A nanobody against an anti-sigma factor antagonist

Our target was an anti-sigma factor antagonist from an Acidimicrobiia bacterium, possibly just one domain of that protein. The site was a mostly helical surface, with arginines lying beside a hydrophobic patch. Every structure and outcome here was computed, and none was confirmed by experiment.

Target sequence: MYRTDTIQLSEYEAFTVAVLKGEIDVANAVAIETKLSYAVPNTASGLIIDLSGVPFMDSSGLRLLFEVDARLRRHQQDLRLVLRKDSNLLRTLDLVHMQDVVPLFDDIASAAAADVLPADV

Starting nanobody: EVQLLESGGGLVQPGGSLRLSCAASGRTSDNITFAWFRQAPGKERELVSEIYDDGHVYYADSVKGRFTISRDNSKNTLYLQMNSLKPEDTAVYYCNALDTSGLGPVEYWGQGTLVTVSS

In silico complex, binder last:
């Protein structure tokens, strides 16, 4: 059983912002992906996912992040992640080289303000 | 590995219709999103429409209400019905498959089919 109410959606500047709380695994990854797929209007620069409230994710959660990134790129939109530098997730993301594809930031304001070049320009 | 072959392009007058087909062959997984992209001369390739493995569809704002994406699973064929065509729809149209079943998404592309809308 997964909890879809652990996603708080808002807008900040040109981005849709999704604040996630709780673990991400096979039980909820599909529901999270579905909700995010409908949340980003075509006019947005992209999506900021705030992972500060996410203590853990498994391979389903990692696949979710790669899938969201791939989708947004097809729409010429950016995915940006917010994560504390001391987060256990940082090691997990580093093992799959996520930061080589998706930029990481300390907070939503810095994520929204950054000039970021696409990985494959 | 997936192989994609587009057909159905051609010359049509403004206001006309065309139906594009994309035959998919090879091994497909359950987590494949199919899509149509287009590229006009001197412009970047842009997403036109996509259909997800759950049947959800997306349309670029420029084609909403005029184009319809569909899939026939029995023939393993993707379609794009294009109505009310405009000169700005002129482009090479490409079939695309995005496989997200693994940790690294994999994209497959067809060779493209030319659509020309005379002005």
């Amino acid at each position: 059983m997964y909890r879809t109410d652990t996603i708080q959606l808002s807008e900040y500047e040109a981005f849709t912002v999704a604040v996630l709380k709780g673990e991400i695994d096979v039980a909820n990854a599909v529901a999270i992906e579905t909700k995010l797929s409908y949340a980003v209007p075509n006019t947005a620069s992209g999506l900021i996912i705030d992972l500060s409230g996410v203590p853990f994710m498994d391979s389903s959660g990692l696949r979710l992040l790669f899938e969201v990134d791939a989708r947004l790129r097809r729409h010429q939109q950016d995915l940006r992640l917010v994560l504390r530098k001391d987060s256990n997730l940082l090691r997990t993301l580093d093992l799959v080289h996520m930061q080589d594809v998706v930029p990481l930031f300390d907070d939503i304001a810095s994520a929204a303000a950054a000039d970021v070049l696409p990985a494959d320009v | 590995e997936v192989q994609l072959l587009e057909s159905g392009g051609g010359l049509v007058q403004p206001g006309g219709s065309l139906r594009l087909s994309c035959a998919a062959s090879g091994r497909t997984s359950d987590n494949i999103t199919f899509a149509w992209f287009r590229q006009a001369p001197g412009k970047e390739r842009e997403l036109v429409s996509e259909i997800y493995d759950d049947g959800h569809v997306y349309y670029a704002d420029s084609v909403k209400g005029r184009f319809t994406i569909s899939r026939d699973n029995s023939k393993n064929t993707l379609y794009l019905q294009m109505n009310s065509l405009k000169p700005e729809d002129t482009a090479v149209y490409y079939c695309n498959a995005l496989d997200t079943s693994g940790l690294g998404p994999v994209e497959y592309w067809g060779q493209g089919t030319l659509v020309t809308v005379s002005s």

Numbering ran sequentially along each chain, without an antibody scheme. At the start, the binder's CDR2 faced target Y38, N42, R71 and H75, while CDR3 lay across target L62, R63, F66, E67 and A70. Binder E50, N96 and E107 made polar contacts with target R74, and framework F37 and L47 rested against target R74 and H75. Each round made swaps in the current lead, the best binder so far, and was compared with it.

Round 1. With A35L in CDR1 and L103Y in CDR3, predicted affinity fell sharply. Binder A35 had only grazed target R74, while L103 had rested on target L62 and R63. Both replacements were bulkier, so crowding was possible, but the variant had no reliable pose to inspect. The starting design remained the lead.

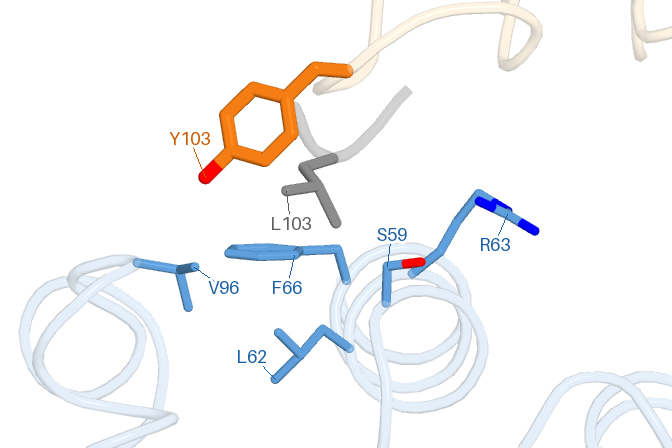
L103Y, with the variant laid onto the earlier pose, near target L62, R63 and F66; in close-ups the old side chain is gray, the new one orange and target residues blue. Each close-up shows one of several predicted models, with close polar atoms joined by dashes; some don't hold up in repeat predictions, and the text doesn't count them.

Round 2. H56R in CDR2 was a predicted gain for binding. The histidine had hydrogen-bonded to target Y38 and packed against it. Arginine kept the packing, and added a salt bridge to target E33 and a hydrogen bond to S37. Its reach and charge apparently outweighed coming close to the target's positive R71. This became the current lead.

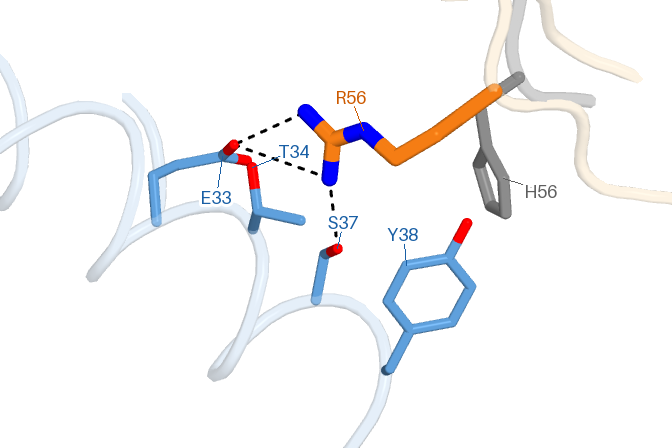
H56R with target E33, T34, S37 and Y38.

Round 3. For T33I, Y52E, R56H and S101Y, the computed change in binding was a large decrease. The swaps removed the arginine that reached target E33 and the tyrosine lying on target R71. Binder T33 and S101 had been marginal contacts. No dependable pose emerged, so the blame could not be divided, and the lead stood.

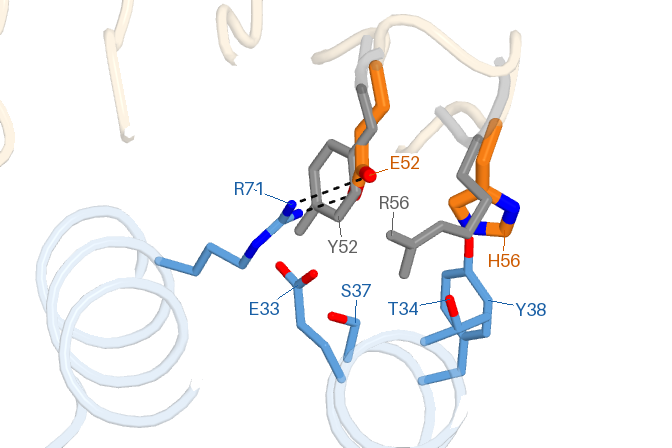
R56H and Y52E with target E33, S37, Y38 and R71.

Round 4. With Y58W in CDR2 and G104V in CDR3, the binder was predicted to hold the target much more tightly. Tryptophan kept the tyrosine's contact with target H75, and both packed on and hydrogen-bonded to target N42. Valine covered target F66, where glycine had made no steady contact. Elsewhere, binder T33 gained a hydrogen bond to target R71, L103 reached target V96, and R56 no longer crowded target R71. Added nonpolar surface probably helped, though neither swap was tested alone. Both were carried forward.

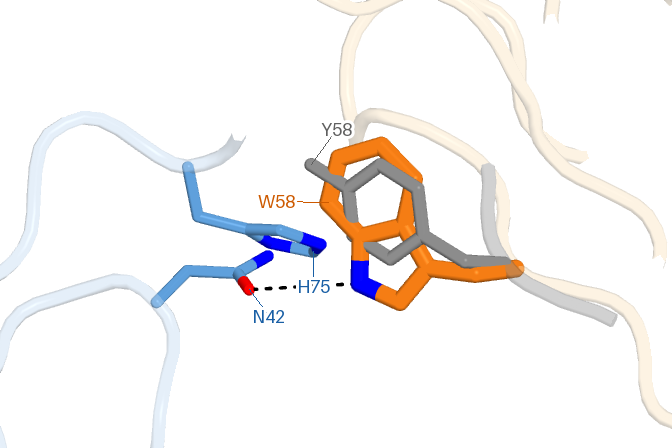
Y58W with target N42 and H75.

Round 5. For Y52L in CDR2 and T100I in CDR3, modelled affinity fell. Leucine still lay against target R71, and isoleucine kept both the backbone hydrogen bond to target R63 and the packing on E67. The cost may have been indirect: binder T33 lost its bond to target R71, and binder R56 again sat near that positive charge. The lead was unchanged.

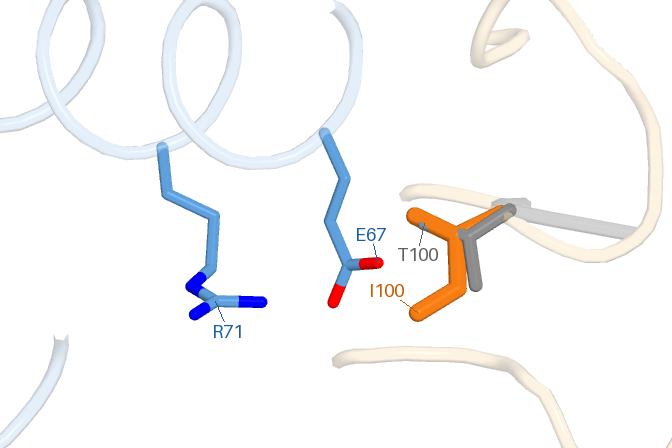
T100I with target E67 and R71.

Round 6. Together, A35L, Y52N, G102F and P105G were a heavy predicted loss for binding. Binder P105 had covered target F66 and A70, and Y52 had covered target R71, while A35 and G102 had scarcely met the target. Trading proline for glycine removes packing surface and loosens a loop, which may have mattered, but there was no trustworthy pose to check. We kept the lead.

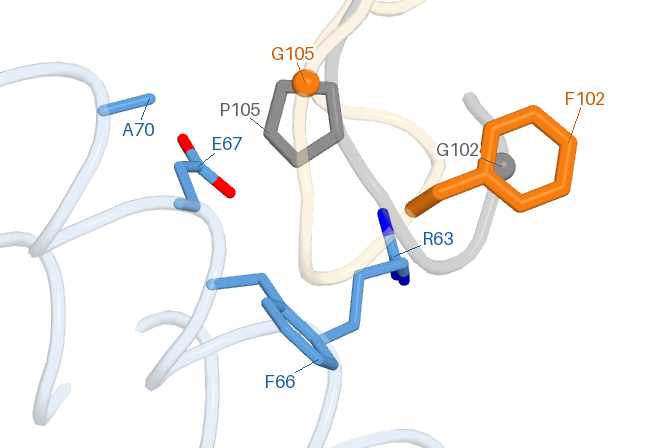
P105G and G102F, with the variant laid onto the earlier pose, near target R63, F66, E67 and A70.

Round 7. The predicted effect of T33L, E50S, Y52I and L103I was a steep decrease in binding. The nanobody docked differently. Binder E50 had tied down target R74 and H75, whereas serine bonded to the backbone of target L95. Positions 33 and 52 left target R71, with L33 settling on target L62 and L95. Binder I103 left the hydrophobic patch and merely brushed target P55, F56 and N88. Losing the polar anchors plausibly unseated the pose, and the variant was dropped.

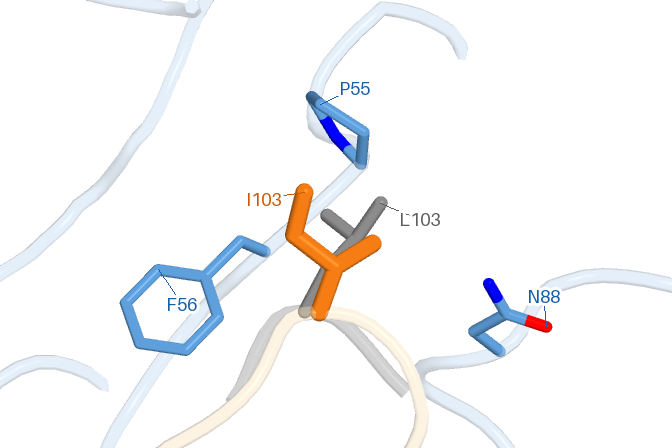
L103I, with the old binder laid onto the new pose, near target P55, F56 and N88.

Round 8. Carrying R56Q, T100W, L103E and P105Y, the binder was expected to bind far more loosely. Glutamine gave up the charge that paired with target E33, and glutamate replaced a leucine nestled among target L62, F66 and V96. Large rings also arrived where binder T100 and P105 had met the helix. Any of these could have hurt, and no convincing pose was found. The lead held.

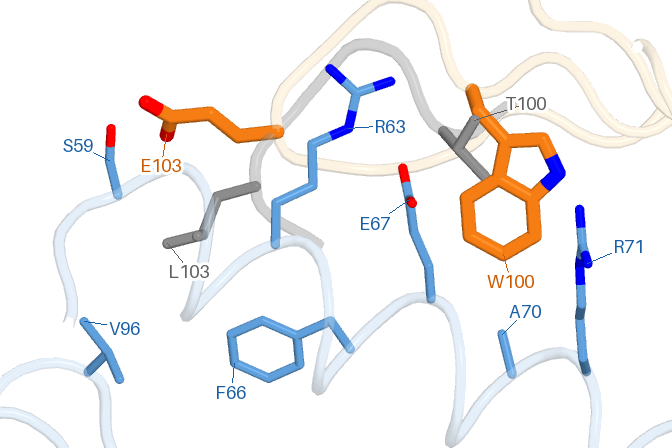
T100W and L103E with target R63, F66, E67 and V96.

Round 9. With R56S in CDR2 and N96D in CDR3, predicted affinity dropped. Aspartate turned a hydrogen bond with target R74 into a salt bridge. Serine, however, lost target E33 and S37 and only skimmed Y38. The new charge pair seemingly could not repay the loss of the arginine, and neither swap was kept.

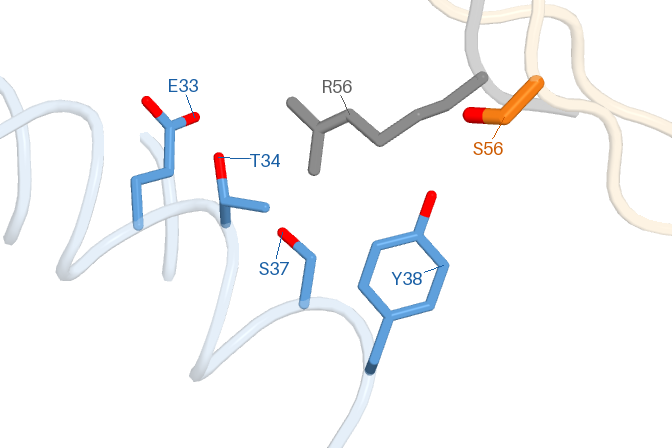
R56S with target E33, T34, S37 and Y38.

Round 10. T100I alone was essentially neutral for predicted binding. Isoleucine packed on target E67 as threonine had, although the backbone hydrogen bond to target R63 was absent this time. That pointed to Y52L, alone or in combination, as the likelier trouble in round 5. The lead stayed as it was.

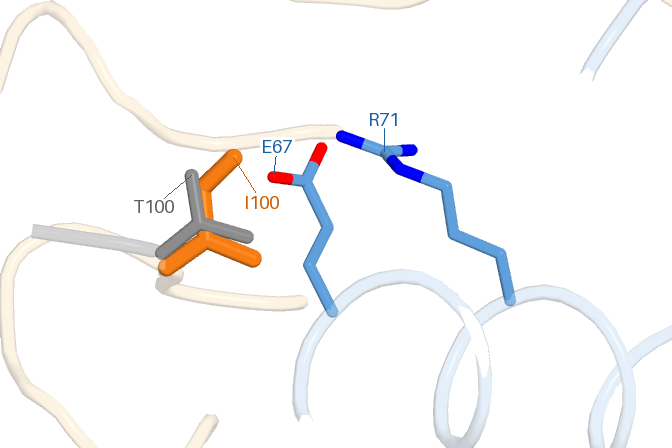
T100I with target E67 and R71.

Round 11. For N31D, T33D, Y52L and T100I, the computed change in binding was an increase. In CDR1, D31 turned a glancing contact with target R63 into a salt bridge, and D33 replaced one hydrogen bond with salt bridges to target R71 and R74. Binder L52 and I100 kept their predecessors' contacts. Binder D53 also paired with target R71 and E50 packed on target H75, though E107 lost target R74 and R56 again approached target R71. Only the two aspartates separated this variant from round 5, so they earned the credit jointly, probably by complementing the arginines. All four swaps entered the current lead.

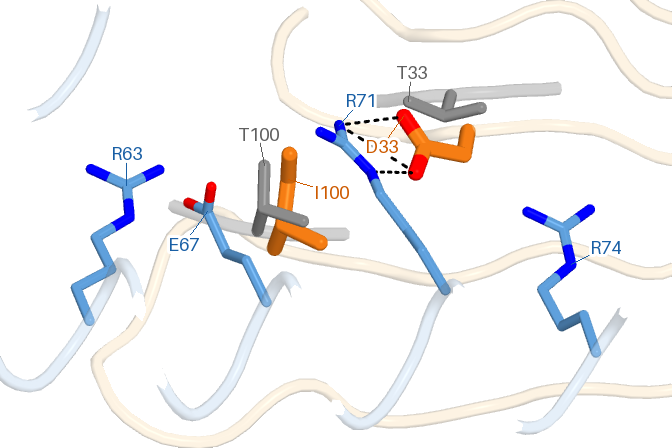
T100I and T33D with target R63, E67, R71 and R74.

Round 12. With L52V, I100S, S101T and L103I in place, the binder was predicted to bind much more weakly. Valine hardly reached target R71, serine lost the backbone bond to target R63, and T101 stayed peripheral. Isoleucine at 103 kept target L62 and F66 but traded R63 and V96 for S59. Binder E50 also lost its packing on target H75. Shorter or differently branched side chains seemed to fit less snugly, and we kept the lead.

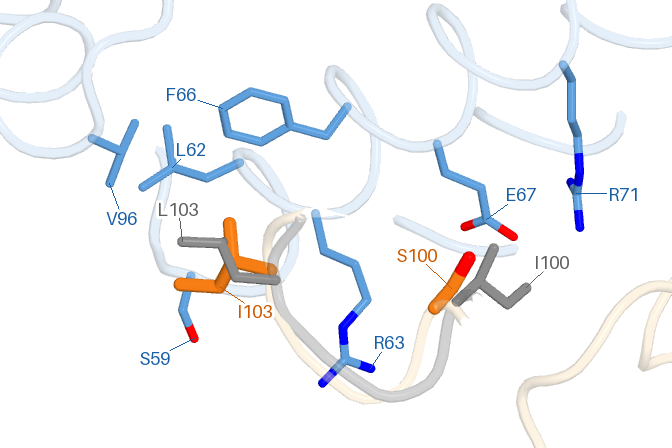
L103I and I100S with target S59, L62, R63, F66, E67 and V96.

Round 13. For F34P in CDR1 and L52M in CDR2, modelled affinity declined. Binder F34 had made a backbone hydrogen bond to target R74. Proline lost it, although the backbone of neighboring D33 picked one up. Methionine made no steady contact in place of leucine's packing on target R71, and binder R56 lost its salt bridge to target E33. The damage thus appeared to spread beyond the swaps, which were discarded.

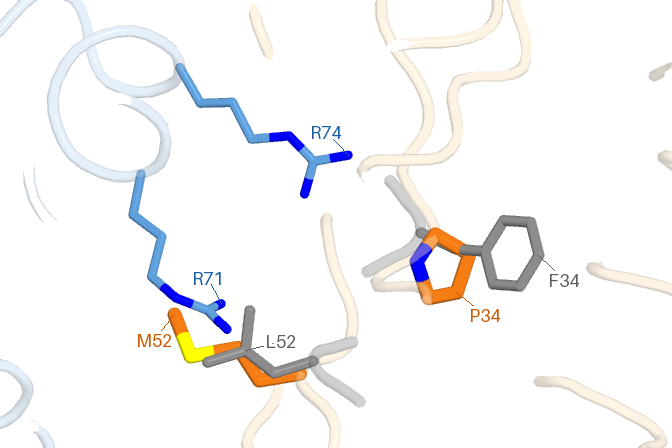
L52M and F34P with target R71 and R74.

Round 14. E50D, L52I, R56G and L98Y amounted to a large predicted loss for binding. Binder D50 bridged both target R71 and R74, but D33 and D53 lost R71, and I52 barely reached it. Glycine at 56 was left with just a backbone bond to target Y38, while Y98 packed on target A70 and R74 as leucine had. One new salt bridge apparently could not cover so many losses. The lead stood.

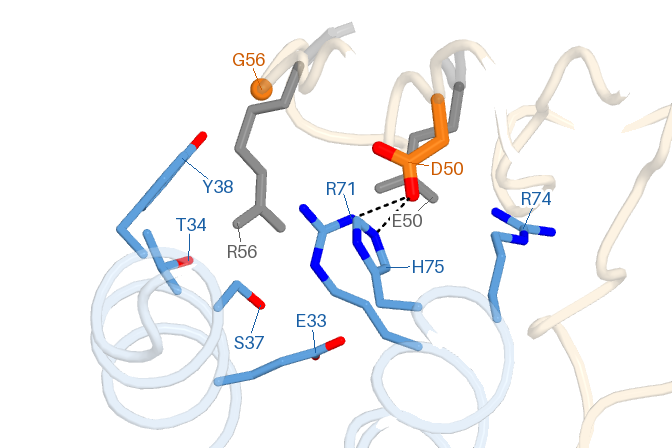
E50D and R56G with target E33, S37, Y38, R71, R74 and H75.

Round 15. The predicted change in binding for L52M and L98M was a decrease. Both methionines kept the leucines' partners, target R71 for position 52 and target A70 and R74 for position 98, so the direct contacts explained little. Some packing was gained elsewhere, but binder D53 lost its salt bridge to target R71 and W58 its hydrogen bond to target N42. The leucines were retained.

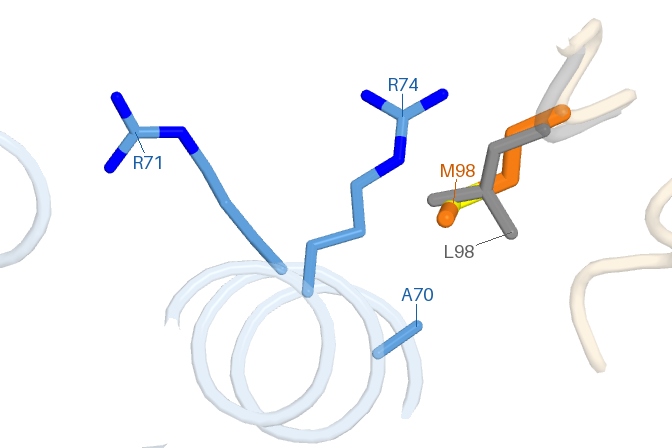
L98M with target A70, R71 and R74.

Round 16. Given F34D, R56Y, S101D and P105V, the binder was expected to hold the target far less tightly. Binder D34 lost the backbone bond to target R74, and D101 found no partner. Tyrosine at 56 kept target Y38 but not E33 or S37. Both V105 and V104 lost target F66, and binder D53 came close to the negative target E67. Extra acids evidently did not help without suitable placement, and the lead was unchanged.

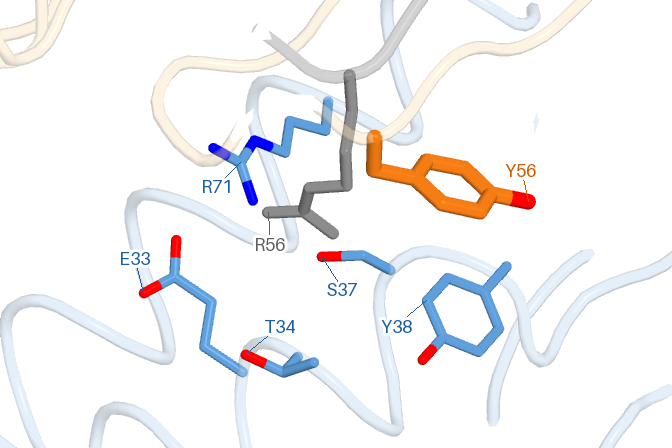
R56Y with target E33, S37, Y38 and R71.

Round 17. With F34L in CDR1 and N96V in CDR3, predicted affinity fell steeply. Both binder positions had hydrogen-bonded to target R74, and neither replacement kept steady contact. Binder D33 and D53 also lost target R71, although E50 gained it. Leucine has the same backbone as phenylalanine, so the ring may have helped position the loop, but the two swaps were not separated. Neither was kept.

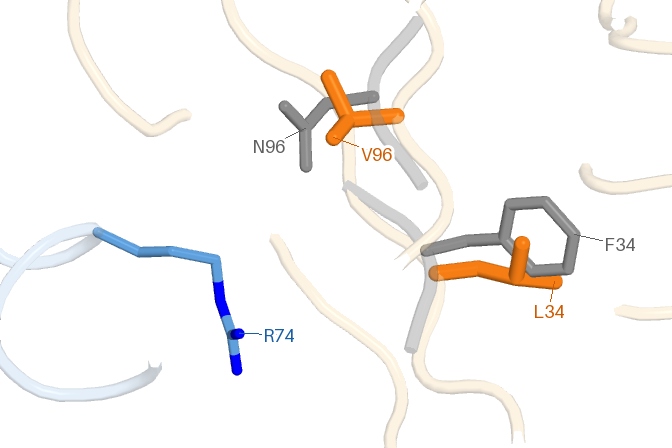
N96V and F34L with target R74.

The best design overall came from round 11. It carried N31D, T33D, Y52L, H56R, Y58W, T100I and G104V, had a confidently modelled interface, and was predicted to bind far better than the start.

Final nanobody: EVQLLESGGGLVQPGGSLRLSCAASGRTSDDIDFAWFRQAPGKERELVSEILDDGRVWYADSVKGRFTISRDNSKNTLYLQMNSLKPEDTAVYYCNALDISGLVPVEYWGQGTLVTVSS

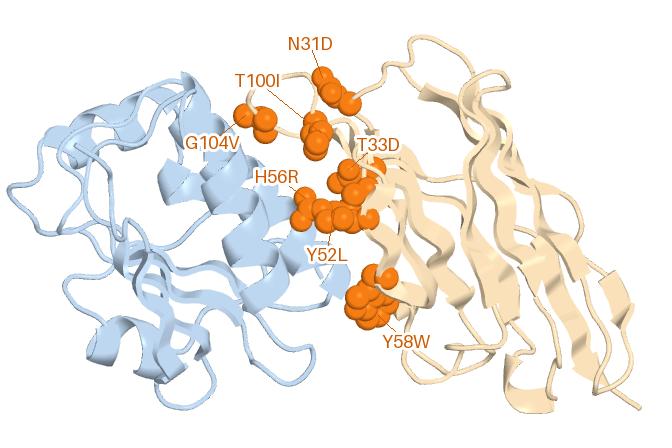
The final complex, with the target pale blue, the binder pale orange and side chains that differ from the start as orange spheres.

So what did this target want? The predictions favored acids placed against its arginines: binder D31 at R63, D33 at R71 and R74, D53 at R71, and E50 at R74. Target R74 also drew hydrogen bonds from binder N96 and the backbone of F34. Position 56 called for the opposite charge, a long arginine reaching target E33, S37 and Y38.

The predictions also favored close nonpolar packing, with binder L103, V104 and P105 over the patch around target F66, L98 on target A70, and W58 against target N42 and H75. Position 100 accepted threonine or isoleucine, and leucine at 52 came through only alongside the CDR1 aspartates.

They argued against replacing binder R56, altering L103 or P105, removing the hydrogen bonds around target R74, and adding acids with no positive partner in reach. Those warnings came largely from combined swaps, so they said more about which groups of contacts to preserve than about any single residue.